# Residue replacements in a minibinder against lysozyme

A phenylalanine on a surface loop marks this site on lysozyme, amid arginines, polar side chains and accessible backbone. The binder is an 85-residue miniprotein. All structures and outcomes described here are computed, and none has been measured.

Target sequence: MPYHLLTQFKKPKRTVTRAFLHCSASNKPEHDNPNVIGKWHRERGFSSIGYHFVITKDGSVWTGRDIEFTPAAQQGNNRATIAICLTGLAEFSEAQFKSLRDLCHEINEEYESEITFHGHCEVSAKSCPVFDYRQVLNLSPDGRLNQRSA

Starting binder: GIQKYTYEEIQSLLDRAEAAIKKGNKSLIEYYKNLFLQFPRLEIRVGDRKITMELDLSKDMSLKDLANEIDDKVAMHVGYDIYLN

Computed backbone of the complex, before any changes:
């Protein structure tokens, strides 16, 4: 069950219009890996981990579900999305936020700024992803990723 | 019965249903709604694999709700870890 570190984001063939941000809802060190999330999701009956990317506390970006398949991450809203999960609940590292920014800017460039970024809480009663993703990513009110200042 | 598609075919079908919704094309909306209501069971082919799933559909659901149920069940049952080669 080893997952690979992401080397470069490549666009899937399917249409994608939104990316959704999640947390794993655990601060336990033994839960700071994609294998545990994959196990939890298979125990729920999923064929694989539901997230495309997992960002662990050290800032490593792990690939999860193959990007060519829709995620199983935000019920009723899976189609045309990419799902990104940071391990954690109330404690996230600056390394995680740096990696999230880098990944989201790479995705945004590949979609020529035609994609919006959202927290799971925007379509669920849950507080997921818990961290202030709008501030971390400097998002517009409609979820557009603003260009980095010169 | 059981309706059979490749993964790409079911994604294309869902895309066409969404396009009908966005355009407000009432006859296409009714067409896709009636089509999806024939889907109590769905078989999705991915390469050599065939995956069968039960769908929770009713005639009281909108086309958007029918498409979301199909999409959610496909997402639950059809997905690979990157290491499934």
């Amino acid at each position: 069950m080893p997952y690979h570190l992401l080397t470069q984001f490549k666009k899937p063939k399917r249409t994608v219009t939104r990316a959704f941000l999640h947390c794993s809802a655990s601060n336990k060190p033994e839960h700071d890996n994609p294998n545990v999330i994959g196990k939890w999701h298979r125990e729920r009956g999923f064929s694989s981990i539901g997230y495309h990317f997992v960002i662990t506390k050290d800032g490593s970006v792990w690939t999860g579900r193959d990007i060519e398949f829709t995620p199983a991450a935000q019920q009723g809203n899976n189609r045309a999305t990419i799902a990104i999960c940071l391990t954690g609940l109330a404690e996230f590292s600056e390394a995680q936020f740096k990696s999230l920014r880098d990944l989201c800017h790479e995705i945004n460039e590949e979609y020529e700024s035609e994609i919006t970024f959202h927290g799971h809480c925007e379509v669920s009663a849950k507080s997921c992803p818990v961290f202030d993703y709008r501030q971390v990513l400097n998002l517009s009110p409609d979820g557009r990723l603003n260009q980095r200042s010169a | 019965g059981i309706q059979k598609y490749t993964y790409e075919e079911i994604q294309s079908l869902l895309d066409r249903a969404e396009a009908a919704i966005k355009k407000g094309n009432k006859s296409l909306i009714e067409y896709y709604k009636n089509l999806f209501l024939q889907f109590p069971r769905l078989e999705i082919r991915v390469g050599d694999r065939k995956i069968t799933m039960e769908l929770d559909l009713s005639k009281d659901m909108s086309l958007k709700d029918l498409a979301n149920e199909i999409d959610d069940k496909v997402a639950m049952h059809v997905g690979y870890d990157i290491y499934l080669n």

Each mutant is built on and compared with the reference, the best design so far. Replacements are always in the binder, and lysozyme residues are marked as the target's.

## 1. Asp71 to Asn and Ala75 to Leu

In the third helix, Asp71 packs on target Arg79 and hydrogen bonds to its backbone, while Ala75 touches target Arg65, Ala72 and Asn78. The pair is predicted to weaken binding greatly. No reliable pose emerges. Leucine may crowd the interface, but the two effects cannot be separated.

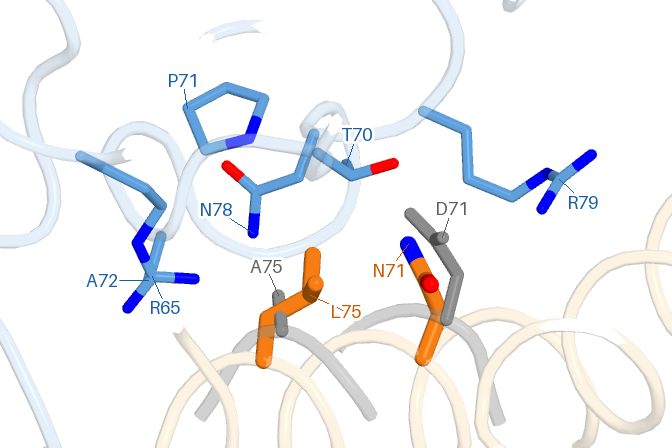
Asp71 to Asn and Ala75 to Leu near target Arg65, Ala72, Asn78 and Arg79, with old side chains gray, new ones orange and target residues blue. Only one of the repeated predictions is pictured each time, with dashes for its possible hydrogen bonds; the discussion ignores those that don't recur across predictions.

## 2. Asp71 to Thr

Asp71, the partner of target Arg79, now changes alone. The mutant is expected to be a stronger binder and becomes the reference. Threonine gives up the hydrogen bond but packs on target Asn78 and Arg79, suggesting that fit matters more than charge here. Binder Ala75 and Leu84 also gain packing on target Thr70 and His4, respectively.

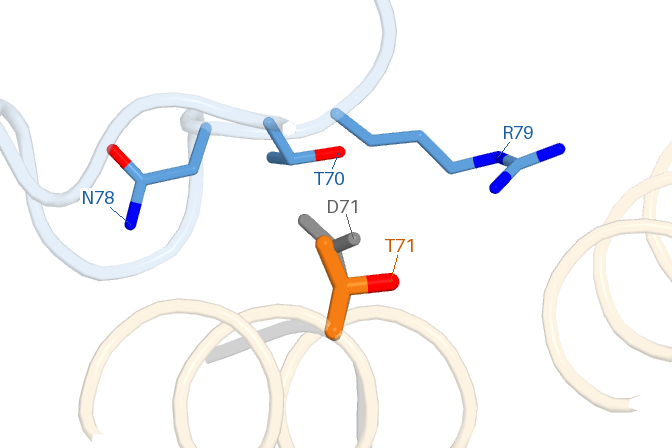
Asp71 to Thr beside target Thr70, Asn78 and Arg79.

## 3. Ala75 to Val

Ala75 packs on target Thr70 and Ala72, and its backbone hydrogen bonds to target Arg65. Valine is expected to hurt. It keeps these contacts and adds target Pro71, but binder Tyr80 loses target Asp66 and Phe69. The extra bulk probably displaces the following loop.

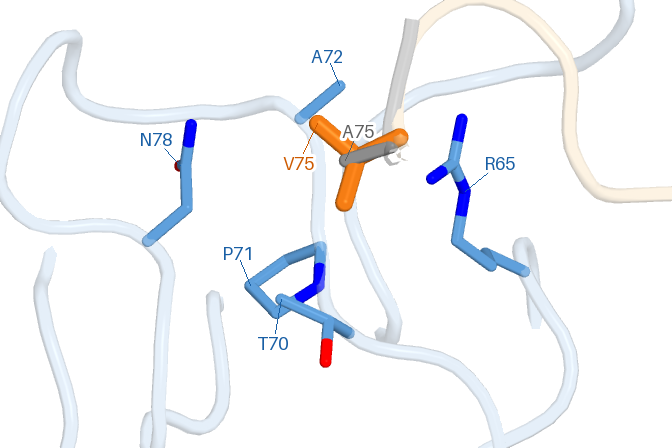
Ala75 to Val among target Arg65, Thr70, Pro71 and Ala72.

## 4. Glu18 to Ala and Ala67 to Ser

Glu18, in the first helix, only grazes target Arg79, and Ala67, in the third, has no lasting target contact. Together the replacements are predicted to strengthen binding, and both enter the reference. Neither adds a contact itself, but binder Gln11 and Asp15 gain hydrogen bonds to target Thr70 and Thr15, respectively. The first helix may settle better, though neither replacement can be credited alone.

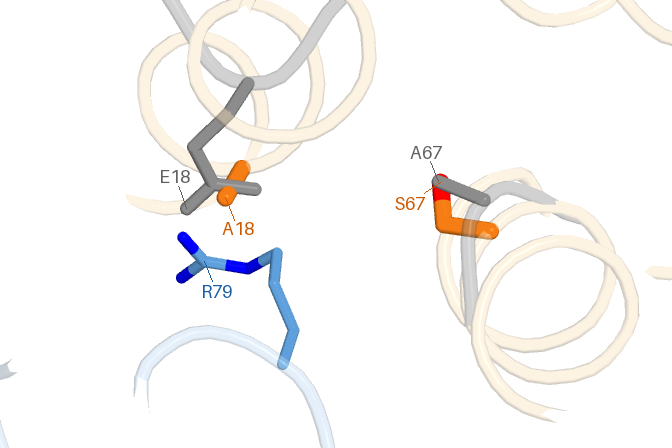
Glu18 to Ala and Ala67 to Ser, shown with target Arg79.

## 5. Val46 to Ser and Ile82 to Pro

Val46, in the second strand, packs on target Phe69. Ile82, in the terminal loop, packs on target Thr63 and Asp66 and shares a backbone hydrogen bond with target Gly64. This mutant is expected to be a weaker binder. Serine scarcely reaches the ring, and proline holds no steady contact, so either loss could contribute.

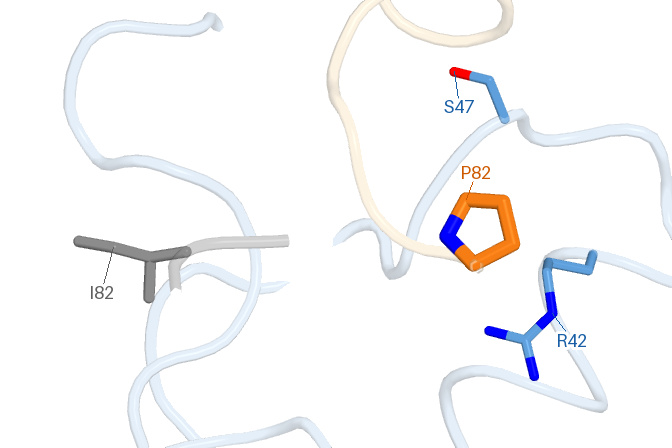
Ile82 to Pro with target Arg42 and Ser47, the earlier binder overlaid on the new pose.

## 6. Asp72 to Ser and Asn85 to His

Asp72, in the third helix, packs on target Gln75 and hydrogen bonds to target Asn78 and the Gly76 backbone. Terminal Asn85 has no regular partner. Binding is predicted to weaken sharply. The pose shifts, and neither new residue engages the target. Serine is probably too short to replace the carboxylate, although histidine may share the blame.

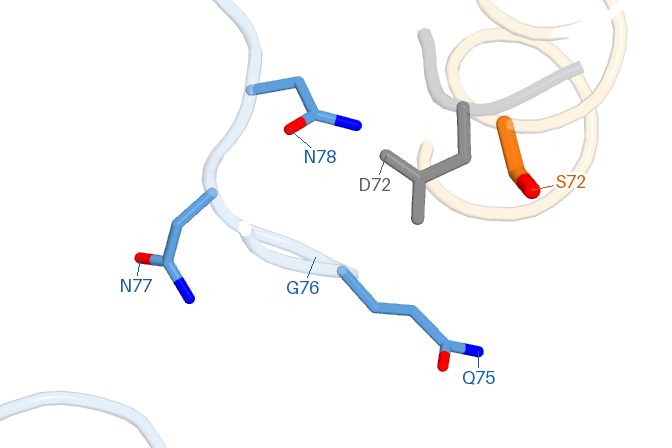
Asp72 to Ser beside target Gln75, Gly76, Asn77 and Asn78.

## 7. Asp15 to Trp

Asp15, in the first helix, forms a salt bridge with target Arg79 and a hydrogen bond with target Thr15. Tryptophan is expected to hurt badly. It packs on both residues but makes neither polar bond, suggesting that bulk cannot stand in for the carboxylate.

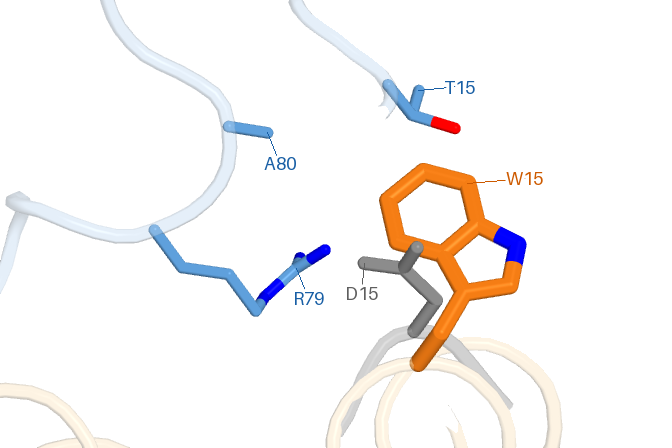
Asp15 to Trp near target Thr15 and Arg79.

## 8. Ile82 to Pro

Ile82, which touches target Thr63, Gly64 and Asp66, is replaced alone. The change is predicted to weaken binding. Those contacts disappear, and binder Asp81 leaves target Tyr3. Proline has no amide hydrogen to donate and restricts the backbone, which likely prevents pairing with target Gly64.

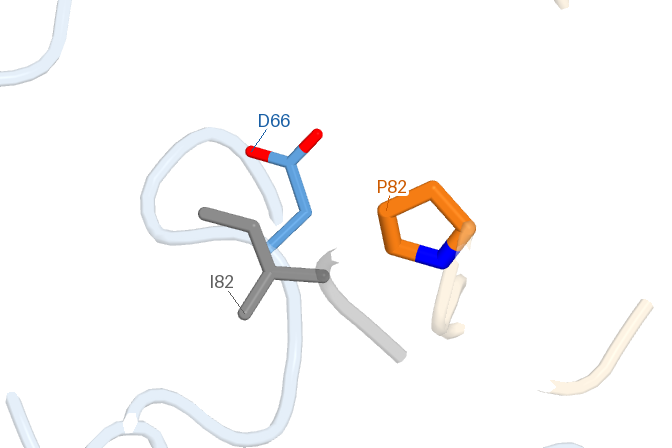
Ile82 to Pro near target Asp66, the earlier binder overlaid on the new pose.

## 9. Tyr7 to Glu

Tyr7, in the first helix, packs on target Phe69 and hydrogen bonds to both the side chain and backbone of target Thr70. A much weaker binder is expected. Glutamate still touches the ring but loses the hydrogen bonds. It probably lacks the necessary reach, and its charge may sit poorly near target Glu68.

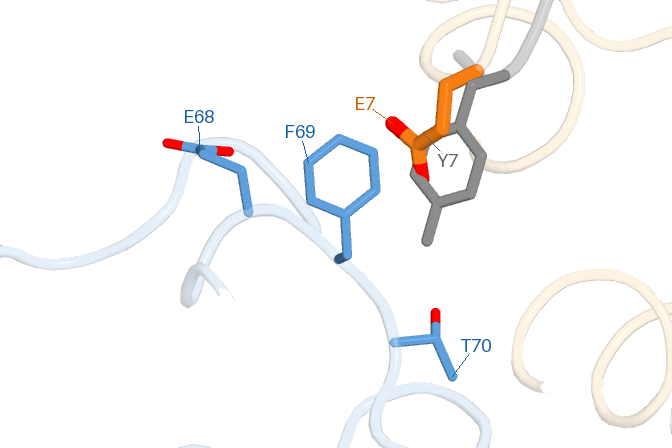
Tyr7 to Glu beside target Glu68, Phe69 and Thr70.

## 10. Ala18 to Arg and Asp81 to Gly

Ala18 lightly brushes target Arg79. Asp81, in the terminal loop, forms a salt bridge with target Arg42, packs on target Tyr3 and hydrogen bonds to the target Ile49 backbone. The combination is predicted to weaken binding substantially. Arg18 packs on target Arg79, bringing like charges together, while Gly81 retains only glancing contacts. Repulsion and the lost salt bridge are both plausible causes.

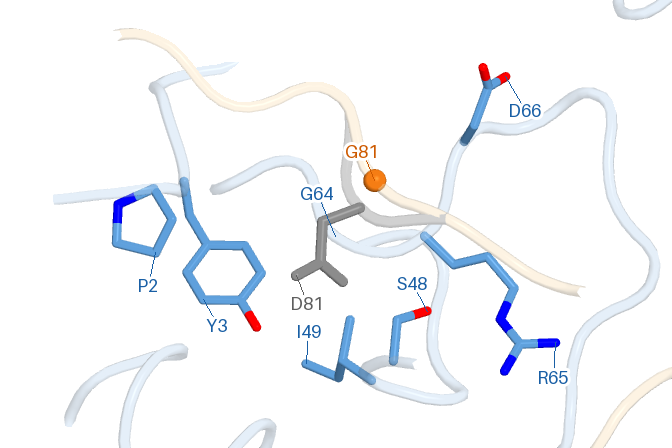
Asp81 to Gly among target Tyr3, Ser48, Ile49 and Asp66.

## 11. Asp72 to Asn and Gly79 to Ser

Asp72 engages target Gln75, Gly76 and Asn78, and the backbone of loop residue Gly79 hydrogen bonds to target Ser47. These replacements are expected to hurt severely. The model finds no dependable pose. Asparagine may disturb the hydrogen bonding, or the loop may need glycine's flexibility.

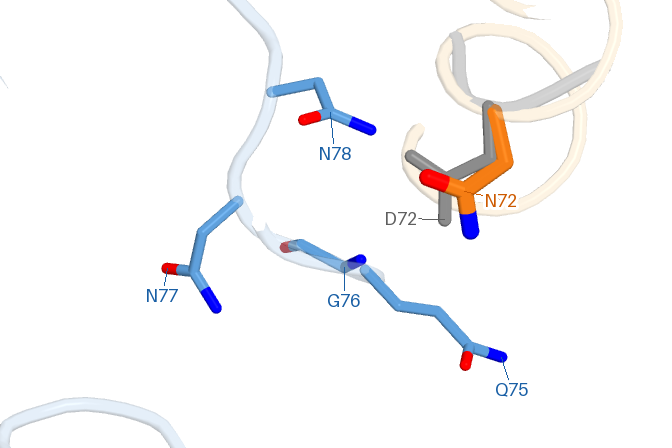
Asp72 to Asn near target Gln75, Gly76 and Asn78, the mutant overlaid on the earlier pose.

## 12. Asp15 to Pro

Asp15 links the first helix to target Thr15 and Arg79. With proline, the design is expected to be a far weaker binder. Its placement becomes uncertain. Like tryptophan, proline removes the carboxylate, and it may also distort the helix.

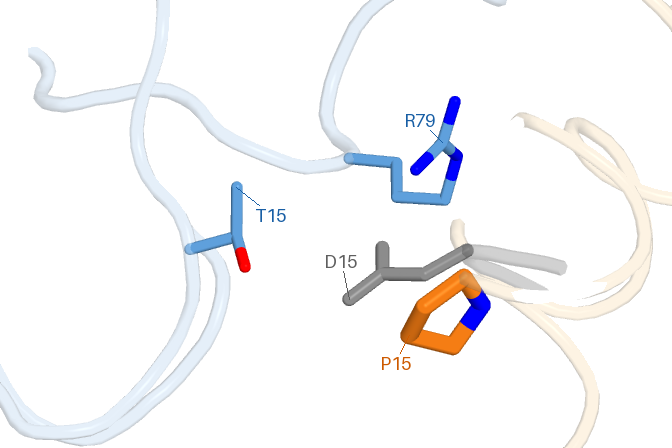
Asp15 to Pro near target Thr15 and Arg79.

## 13. Asn85 to Val

Asn85 ends the chain without a steady target contact. Valine is predicted to weaken binding. It also finds no partner, yet the pose shifts, and binder Tyr7 and Gln11 lose their hydrogen bonds to target Thr70. The local contacts do not explain this movement.

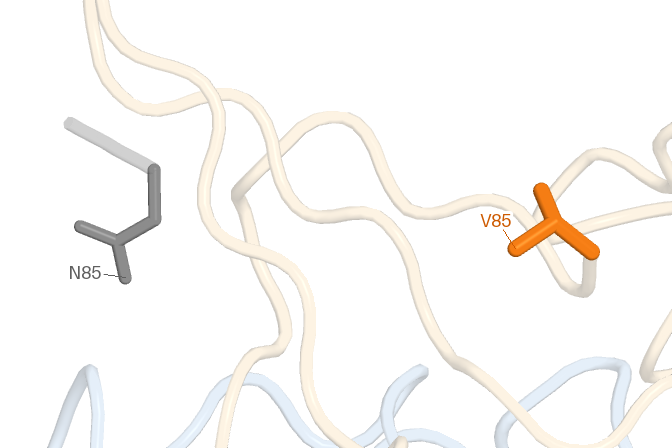
Asn85 to Val, the earlier binder overlaid on the new pose, with no target residue near enough to draw.

## 14. Asp56 to Asn and His77 to Asn

Asp56 lies in a loop without lasting target contact, and His77, at the end of the third helix, just grazes target Ser47. The pair is expected to help, and this mutant becomes the reference. The contacts are essentially unchanged and offer no explanation for the gain.

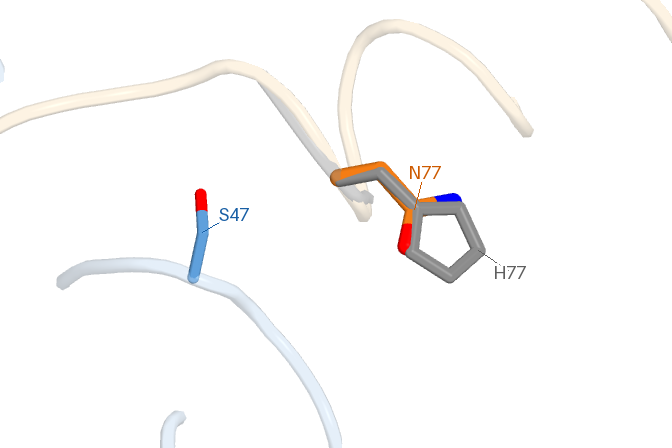
His77 to Asn beside target Ser47.

## 15. Gln3 to His and Ile82 to Pro

Gln3, in the first strand, has no steady partner, while Ile82 pairs with the target Gly64 backbone and packs on target Asp66. A weaker binder is expected. His3 remains unengaged, and Pro82 packs on target Pro2 and Tyr3 instead. Binder Tyr80 also loses its backbone bond to target Asp66, so the new packing apparently cannot offset the lost pairing.

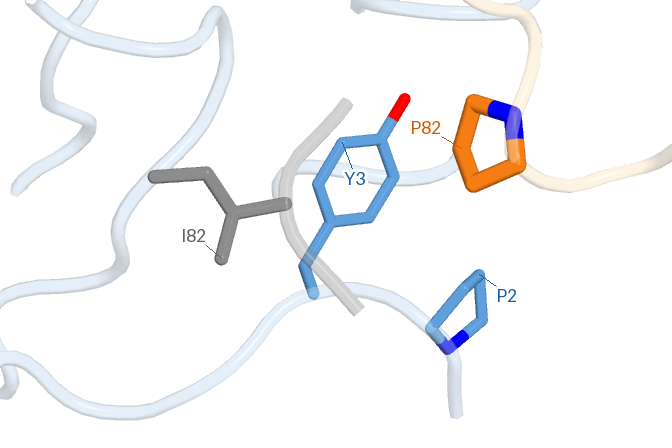
Ile82 to Pro near target Pro2 and Tyr3, the earlier binder overlaid on the new pose.

## 16. Ser27 to Lys and Ile82 to Pro

Ser27, in the second helix, makes no regular target contact, and Ile82 holds target Gly64 and Asp66. These changes are predicted to weaken binding. Neither new residue engages the target, and binder Tyr80 loses target Asp66 and Phe69. Proline is the likelier cause, given its effect alone.

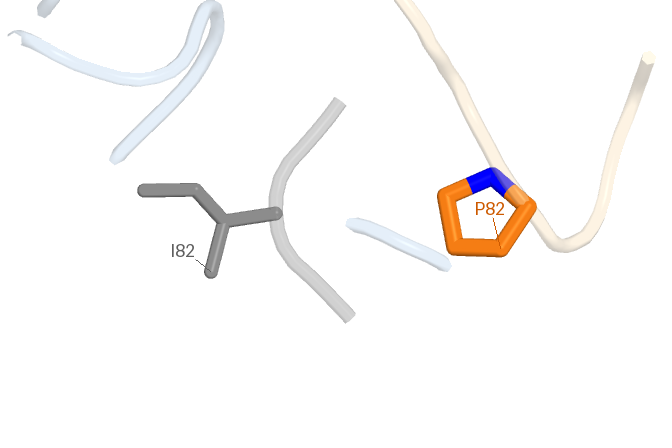
Ile82 to Pro, the earlier binder overlaid on the new pose, with no target residue within drawing range.

## The best design and what the target favors

The best design is mutant 14, which carries Glu18 to Ala, Asp56 to Asn, Ala67 to Ser, Asp71 to Thr and His77 to Asn. It is expected to be a much stronger binder than the start, and its interface is modelled with confidence.

Final binder: GIQKYTYEEIQSLLDRAAAAIKKGNKSLIEYYKNLFLQFPRLEIRVGDRKITMELNLSKDMSLKDLSNEITDKVAMNVGYDIYLN

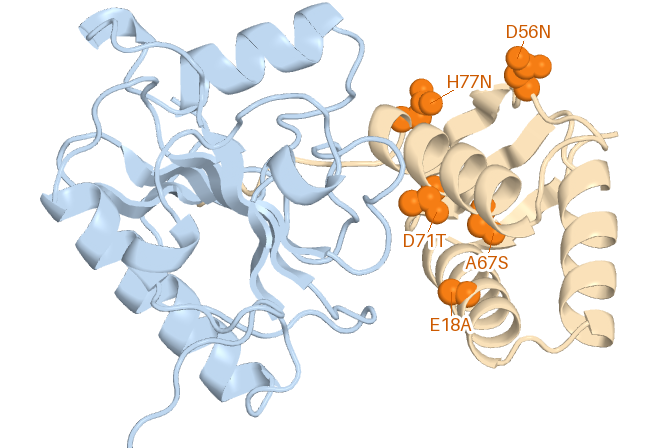
The final complex, with the target pale blue, the binder pale orange and side chains that differ from the start as orange spheres.

The predictions favor covering target Phe69 with aromatic and nonpolar side chains, here binder Tyr7, Val46, Val78 and Tyr80, with Tyr7 also hydrogen bonding to target Thr70. They favor aspartate at binder position 15, facing target Arg79. Aspartates at 81, facing target Arg42, and 72, facing target Gly76 and Asn78, also appear valuable, though each is tested only in combination. In the third helix, threonine suits position 71 and a small alanine suits 75. The binder's terminal loop should remain free to make backbone hydrogen bonds with target Ser47, Ser48, Gly64 and Asp66.

The predictions disfavor proline at binder positions 15 and 82, tryptophan at 15, glutamate at 7, extra bulk at 75, valine at 85 and, less certainly, a positive charge beside target Arg79.